Interviewer: The starting design is a nanobody against a NUDIX domain-containing protein from Planctomycetota, with each chain numbered sequentially rather than by an antibody scheme.

Target: MNELPHKIAVLCYLYDHAGRVLLLHRRQMPNAGMYSPIGGKLHESEGEGPHECALREIEEEIGLALSYDEIHLTGIVTERAYEHQTHWMMFLFEVTRPVRHDELKWTEFREGVLEWVPLEDVPGLDIPSTDREVMWPLVQQHRGGGFFMAHIDWGADELSWRLVESSQAE

Starting nanobody: EVQLQESGGGLVQAGGSLRLSCAASGSLSNIFYMGWYRQAPGKQREVVAVIFSDGSTRYVDSVKGRFTISRDNAKNTVYLQMNSLKPEDTAVYYCNVKKYNLDGYEEWGKGTLVTVSS

Computed backbone of the complex, before any changes:
Amino acid sequence: MNELPHKIAVLCYLYDHAGRVLLLHRRQMPNAGMYSPIGGKLHESEGEGPHECALREIEEEIGLALSYDEIHLTGIVTERAYEHQTHWMMFLFEVTRPVRHDELKWTEFREGVLEWVPLEDVPGLDIPSTDREVMWPLVQQHRGGGFFMAHIDWGADELSWRLVESSQAE
Amino acid sequence: EVQLQESGGGLVQAGGSLRLSCAASGSLSNIFYMGWYRQAPGKQREVVAVIFSDGSTRYVDSVKGRFTISRDNAKNTVYLQMNSLKPEDTAVYYCNVKKYNLDGYEEWGKGTLVTVSS
Repeated sequence: MNELPHKIAVLCYLYDHAGRVLLLHRRQMPNAGMYSPIGGKLHESEGEGPHECALREIEEEIGLALSYDEIHLTGIVTERAYEHQTHWMMFLFEVTRPVRHDELKWTEFREGVLEWVPLEDVPGLDIPSTDREVMWPLVQQHRGGGFFMAHIDWGADELSWRLVESSQAE
Repeated sequence: EVQLQESGGGLVQAGGSLRLSCAASGSLSNIFYMGWYRQAPGKQREVVAVIFSDGSTRYVDSVKGRFTISRDNAKNTVYLQMNSLKPEDTAVYYCNVKKYNLDGYEEWGKGTLVTVSS
């Protein structure tokens, strides 16, 4: 079995007052035309932590400087052998307060356009199958201070996954 | 402990161009971004453009396609090329720098006035 790289990233879910989530509608390859939450990879050579990375990526992508008490780690998702190329460890954060649309300093750049999407419309968007089947449903189910851990496995070129841990904010 | 010096402002007719420069000196490690903000009379200071340490750039929607931010790392200088200027671009333009770290270090230049006449 070839040794695959293991990468660490954050995904950040921001909501407005009116039941919408902030997504990036991508314009550039790869994944042109798909939607994703904002986020990015840890600066691993610098020892960056996931919370630091989430705050940095939010400020870089939308220009909004948040504090540690404005984000919550909602989940950890591990993914074995995505596209037979990469293992992923993903830290999923929610912003714990509504974000106003005028707090975004920019909405369009080379990588795509930021869009406020109604929550009920998200399953119908062009999003990766792992987002549709695993991450989006779990993030919604644990929204508001909950936590989950899930593992995704691409073993026989078929998506399988399991919920490893789950706790609700009640 | 970072000093910023802007230059290049002035009076220009609508449709014209200007190039602003911001030279940085002092302690220049761990820069997260450098950029340009502006403040029109009676308004809050607003972002215009930023360039991050990895070279990626962001622009406020109202200047996109007209303004270009760039950096000369050897001179520690950031430029703002402003084309197709409009009267609503009239403002004092401020260079700023923000460093990585939890203390949120941020520093501002003194500003350079840009006036766009109709």

How does it sit?

Designer: Every structure and binding effect here is computed, and none is measured. The nanobody covers an acidic helix and nearby loops. On the helix, its Phe32 rests against the target's Arg56 and Glu59, its Tyr100 against Arg56, and its Lys98 forms a salt bridge with Glu59. The target's Glu60 meets the binder's Phe52, Asp54, Ser56 and Arg58, while the target's loop residue Trp106 lies against the binder's Val47, Val50 and Arg58.

Interviewer: The first round is D54L, in CDR2. Does it bring about stronger binding than the starting design?

Designer: No, predicted binding weakens. The binder's Asp54 sits near the target's Glu60, so removing its negative charge looks sensible. Yet the leucine variant has no reliable placement on the target, and the contacts don't say why. We keep the starting design.

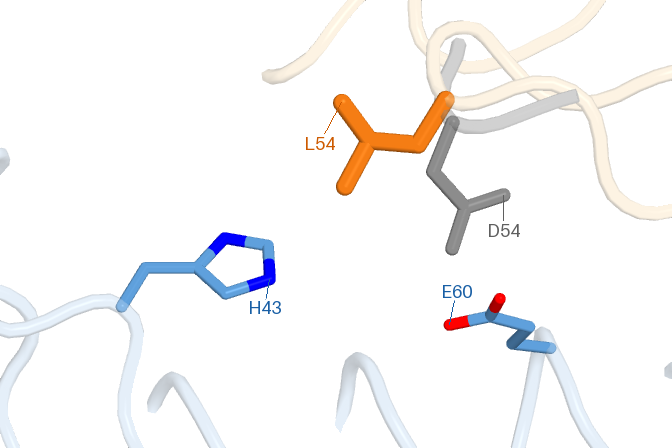
D54L near the target's His43 and Glu60, with the old side chain gray, the new one orange and target residues blue. Dashes in these pictures mark polar contacts in a single prediction; the text follows the consensus of the predictions, so the two can differ.

Interviewer: Does F52V, also in CDR2, tend to improve or spoil binding?

Designer: It is predicted to improve it. Valine still lies against the target's Glu60, but the pose shifts. The binder's Tyr33 now meets Glu59, and its Ser53 hydrogen-bonds to His43 and, through its backbone, to Glu60. The binder's Asp54 escapes Glu60's like charge, while Phe32 leaves Glu59 and Ser56 loses its bond to Glu60. The smaller side chain probably lets the loop settle more favorably. This becomes the working design.

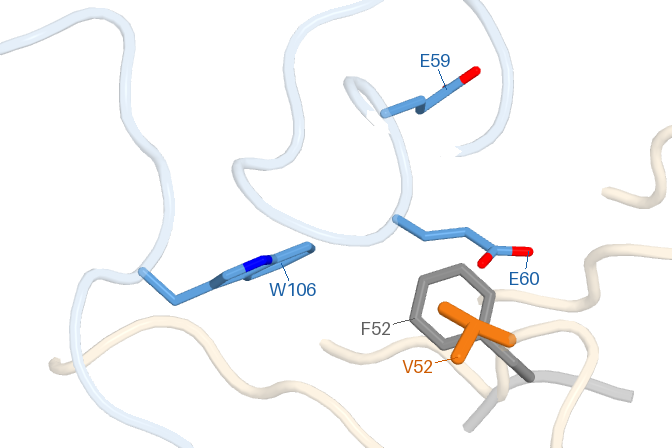
F52V with the target's Glu59, Glu60 and Trp106.

Interviewer: Does Y33R, in CDR1, reduce affinity?

Designer: Yes, predicted affinity decreases. Arginine keeps tyrosine's contact with the target's Glu59 and adds a salt bridge, but the backbone bond from the binder's Ser53 to Glu60 disappears. The charge pair apparently cannot make up for losing the ring and that bond.

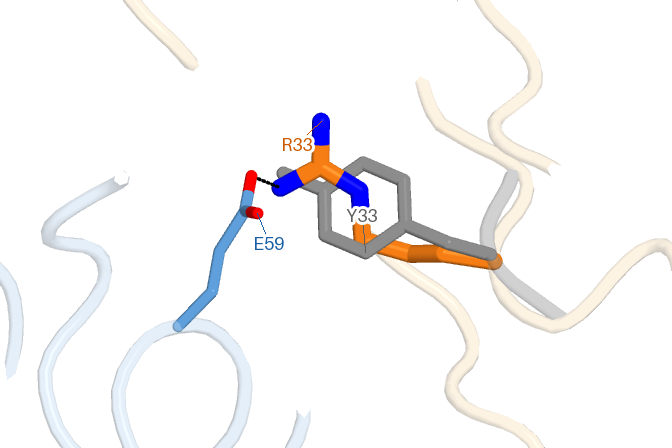
Y33R beside the target's Glu59.

Interviewer: Would S53G strengthen the grip of the working design?

Designer: No, it weakens the modelled grip. In this design the binder's Ser53, in CDR2, hydrogen-bonds to the target's His43, Arg56 and Glu60. Glycine has no hydroxyl and only grazes Glu60, and the binder's Tyr33 loses Glu59 too. Serine seems to tie this patch together.

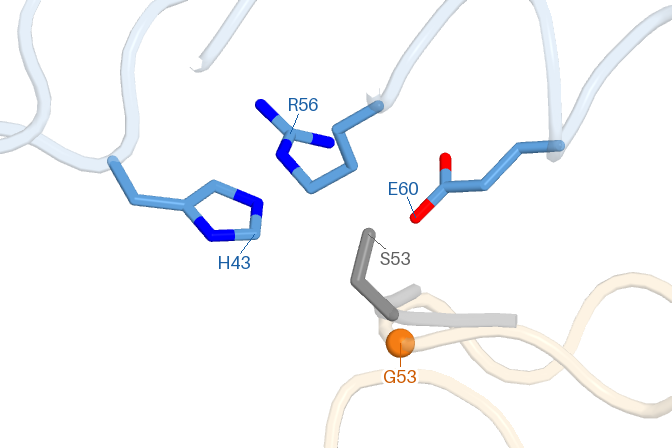
S53G among the target's His43, Arg56 and Glu60.

Interviewer: Does R58V, further along CDR2, give stronger binding?

Designer: No, predicted binding weakens sharply. The binder's Arg58 hydrogen-bonds to the backbone of the target's Glu60 and lies against Trp106 and Phe109. With valine, no convincing complex emerges. It probably lacks both the reach and the polar tip to link the helix with those aromatic loop residues.

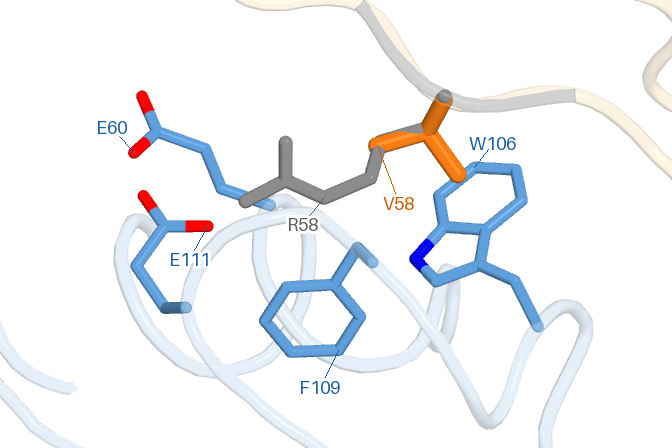
R58V, overlaid on the earlier pose, with the target's Glu60, Trp106, Phe109 and Glu111.

Interviewer: Is V50R likely to improve or spoil binding?

Designer: It is expected to spoil it badly. The binder's Val50, in CDR2, gives the target's Trp106 a compact, nonpolar surface to rest on. The arginine variant finds no dependable pose, plausibly because a long, charged side chain crowds that spot, however acidic the wider site is.

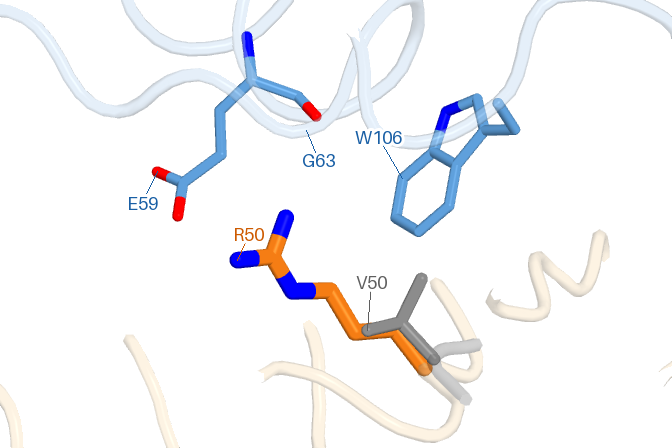
V50R, overlaid on the earlier pose, with the target's Glu59, Gly63 and Trp106.

Interviewer: Does Y59E, in the binder's CDR2, lower affinity?

Designer: No, predicted affinity stays about the same. The tyrosine only brushes the target's Lys105 and Trp106, and glutamate only brushes Trp106. A position so peripheral seems to have little to gain or lose. The working design keeps its tyrosine.

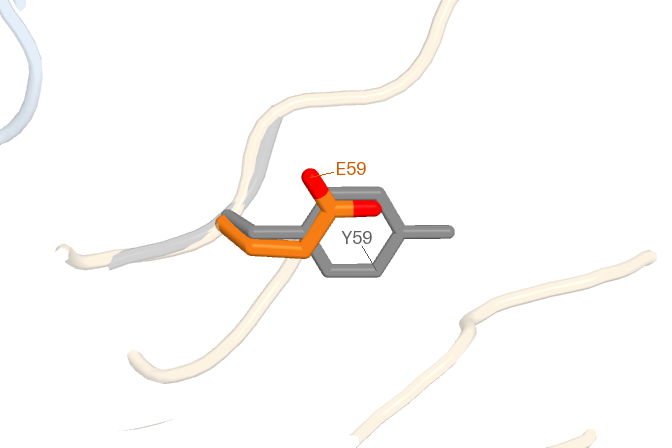
Y59E, with no target residue close enough to be drawn.

Interviewer: Would Y33S tighten the binder's hold?

Designer: No, the computed hold loosens. The binder's Tyr33 leans on the target's Glu59, whereas serine makes no lasting contact with the target. Both carry a hydroxyl, so the ring's reach and broad surface are probably what count.

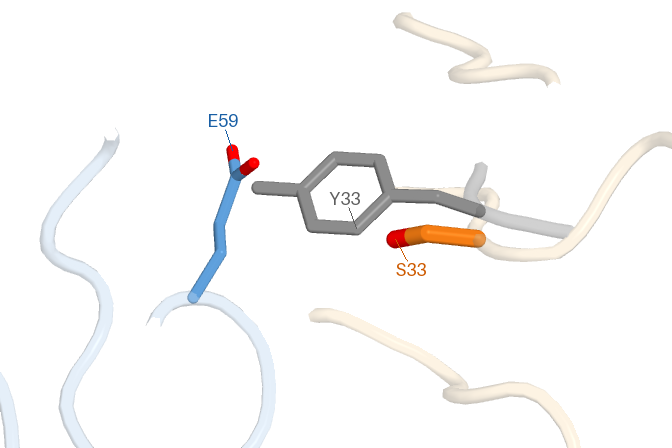
Y33S near the target's Glu59.

Interviewer: Does F32L, in CDR1, bind more strongly than the working design?

Designer: No, it is predicted to bind far more weakly. The binder's Phe32 rests on the target's Arg56, and with leucine the complex has no trustworthy pose. An aromatic face can lie favorably along an arginine, which suggests that being hydrophobic is not enough here.

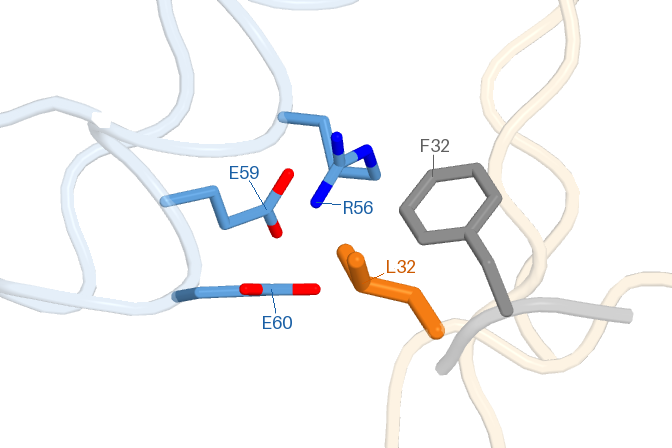
F32L with the target's Arg56, Glu59 and Glu60.

Interviewer: What about S53L: does it tend to help or harm binding?

Designer: It harms predicted binding. Leucine presses against the target's His43 but makes none of serine's hydrogen bonds to His43, Arg56 and Glu60. The binder's Asp54, which lies near the target's Glu111 in the working design, sheds that repulsion, yet this apparently cannot repay the lost bonds.

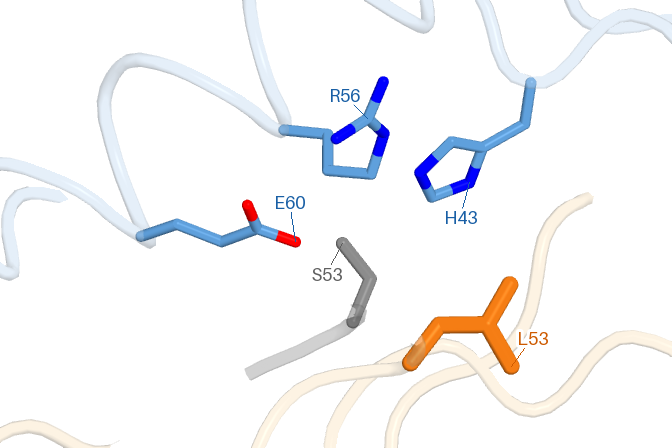
S53L among the target's His43, Arg56 and Glu60.

Interviewer: Does Y100H, in CDR3, reduce affinity?

Designer: No, predicted affinity increases. Going into this round, the binder's Tyr100 hydrogen-bonds to the target's His43 and lies against His43, Glu46, Glu48 and Arg56. Histidine keeps all of that except the Arg56 contact. A smaller polar ring may suit these acidic surroundings, though no new contact explains the gain. Y100H joins F52V in the working design.

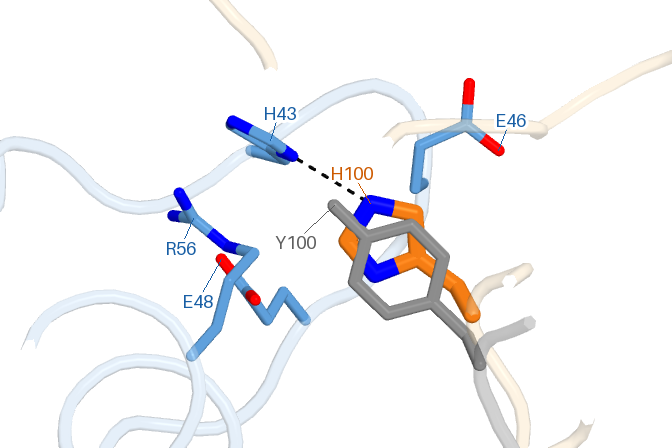
Y100H with the target's His43, Glu46, Glu48 and Arg56.

Interviewer: Would S53Q strengthen that design's grip?

Designer: No, the predicted grip weakens. Glutamine touches and hydrogen-bonds to the target's His43, but serine's bonds to Arg56 and Glu60 are gone. It is polar, yet probably too long to put its bonding groups where serine's hydroxyl sits.

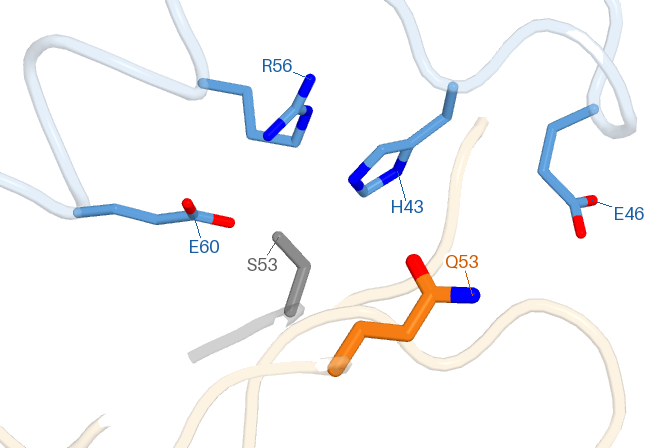
S53Q with the target's His43, Glu46, Arg56 and Glu60.

Interviewer: Does S56K, in the binder's CDR2, lead to stronger binding?

Designer: No, computed binding weakens. Serine scarcely reaches the target's Glu111, while lysine lies against it without forming a salt bridge. The binder's Asp54 is relieved of Glu111's like charge, but its Ser53 loses the bond to the target's Arg56 and the backbone bond to Glu60. A gain at the edge seems to disturb the center.

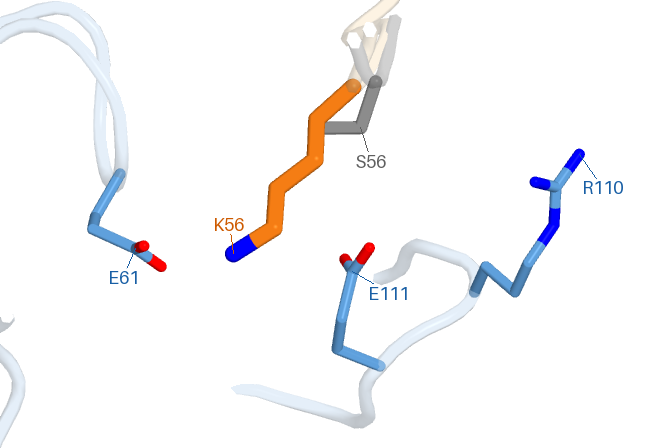
S56K near the target's Glu61, Arg110 and Glu111.

Interviewer: Does V52K tend to improve or spoil binding?

Designer: It spoils predicted binding severely. Lysine keeps valine's contact with the target's Glu60. Both it and the binder's Arg58 gain salt bridges to the target's Glu61, and the binder's Val60 meets Trp106. However, the binder's Ser53 loses its bonds to His43 and Arg56 and its backbone bond to Glu60. As with phenylalanine, a larger side chain here seems to keep that serine from its best position.

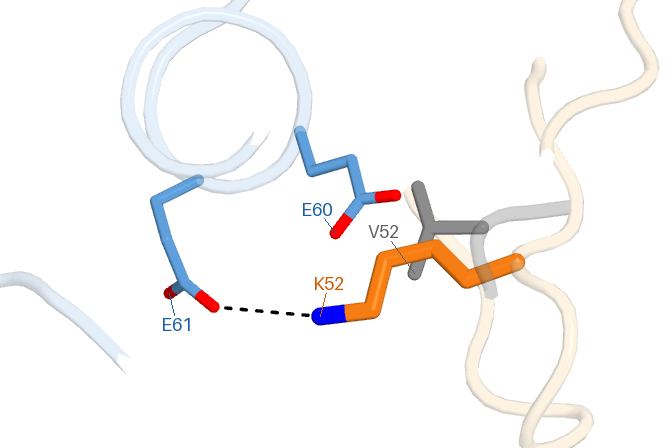
V52K beside the target's Glu60 and Glu61.

Interviewer: Does S53N cost any affinity?

Designer: Yes, predicted affinity falls. Asparagine makes only a glancing contact with the target's His43 and none of serine's hydrogen bonds. Together with glycine, leucine and glutamine, it suggests that this position needs both small size and a hydroxyl.

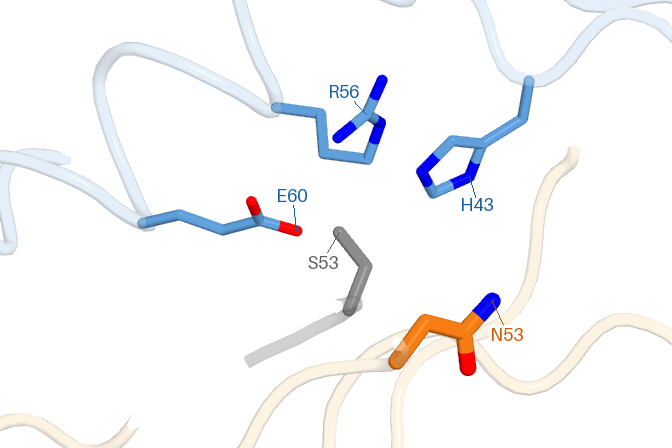
S53N among the target's His43, Arg56 and Glu60.

Interviewer: Would F32W strengthen the grip?

Designer: Yes, it strengthens modelled binding. Where phenylalanine touches only the target's Arg56, tryptophan spreads across Arg56, Glu59 and Glu60. The binder's Ser53 gives up its bond to Arg56, but the wider aromatic cover on the helix appears to outweigh that. The working design takes this substitution too.

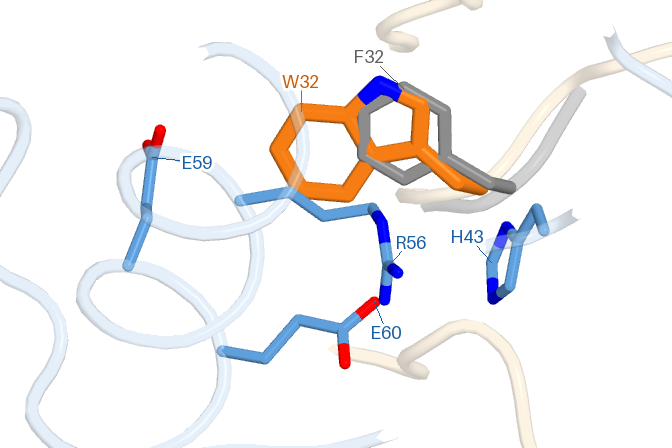
F32W with the target's His43, Arg56, Glu59 and Glu60.

Interviewer: Does Y33D bring stronger binding than that?

Designer: No, predicted binding is far weaker, and the variant has no reliable pose. Aspartate removes the ring that rests on the target's Glu59 and puts a negative charge near it. Repulsion may be why the loss is steeper than with serine or arginine. Tyrosine stays.

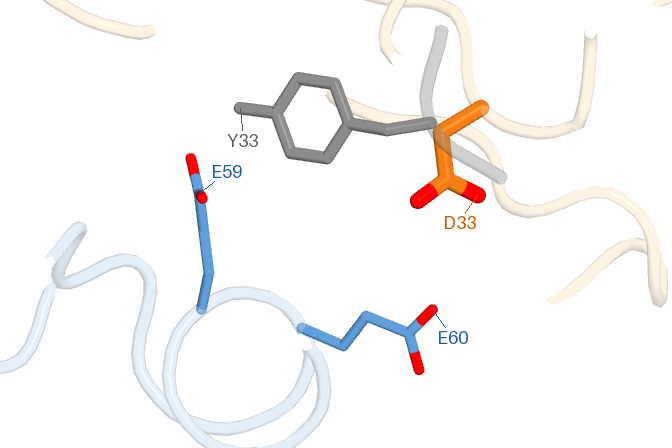
Y33D, overlaid on the earlier pose, with the target's Glu59 and Glu60.

Interviewer: Which design comes out best overall?

Designer: The one carrying F52V, Y100H and F32W. It is predicted to bind far better than the starting nanobody, and its interface is modelled with confidence.

Final nanobody: EVQLQESGGGLVQAGGSLRLSCAASGSLSNIWYMGWYRQAPGKQREVVAVIVSDGSTRYVDSVKGRFTISRDNAKNTVYLQMNSLKPEDTAVYYCNVKKHNLDGYEEWGKGTLVTVSS

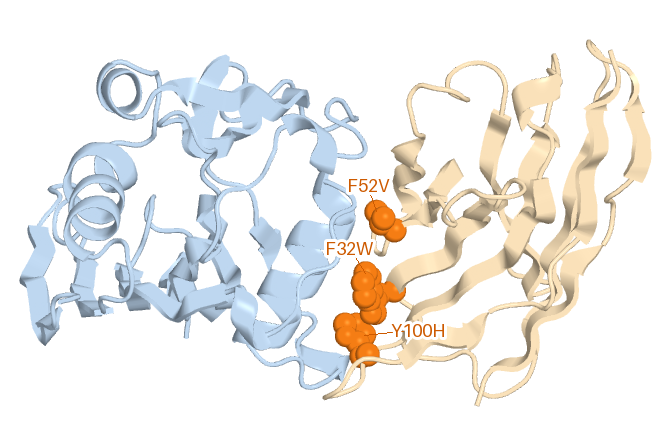
The final complex, with the target pale blue, the binder pale orange and the side chains that differ from the start as orange spheres.

Interviewer: So what does this target want from a binder?

Designer: The predictions favor aromatic cover on the helix, with the binder's Trp32 across the target's Arg56, Glu59 and Glu60, and its Tyr33 on Glu59. They favor small residues beside Glu60: valine at binder position 52 for packing, and serine at 53 for hydrogen bonding. At binder position 100, they prefer histidine to tyrosine against the target's His43, Glu46 and Glu48.

Around the target's Trp106, they favor a compact, nonpolar Val50 and a long Arg58, which also reaches Phe109 and the Glu60 backbone. The binder's Lys98 salt bridge to Glu59 and Val47 contact with Lys105 and Trp106 persist, though no substitution tests them.

The predictions argue against losing the rings at binder positions 32 and 33, adding bulk at 50, 52 or 53, or swapping Asp54 for leucine. They also discourage adding positive charge just because the site is acidic. Arginine at 33 or 50 and lysine at 52 or 56 all lower predicted binding, even where new salt bridges form.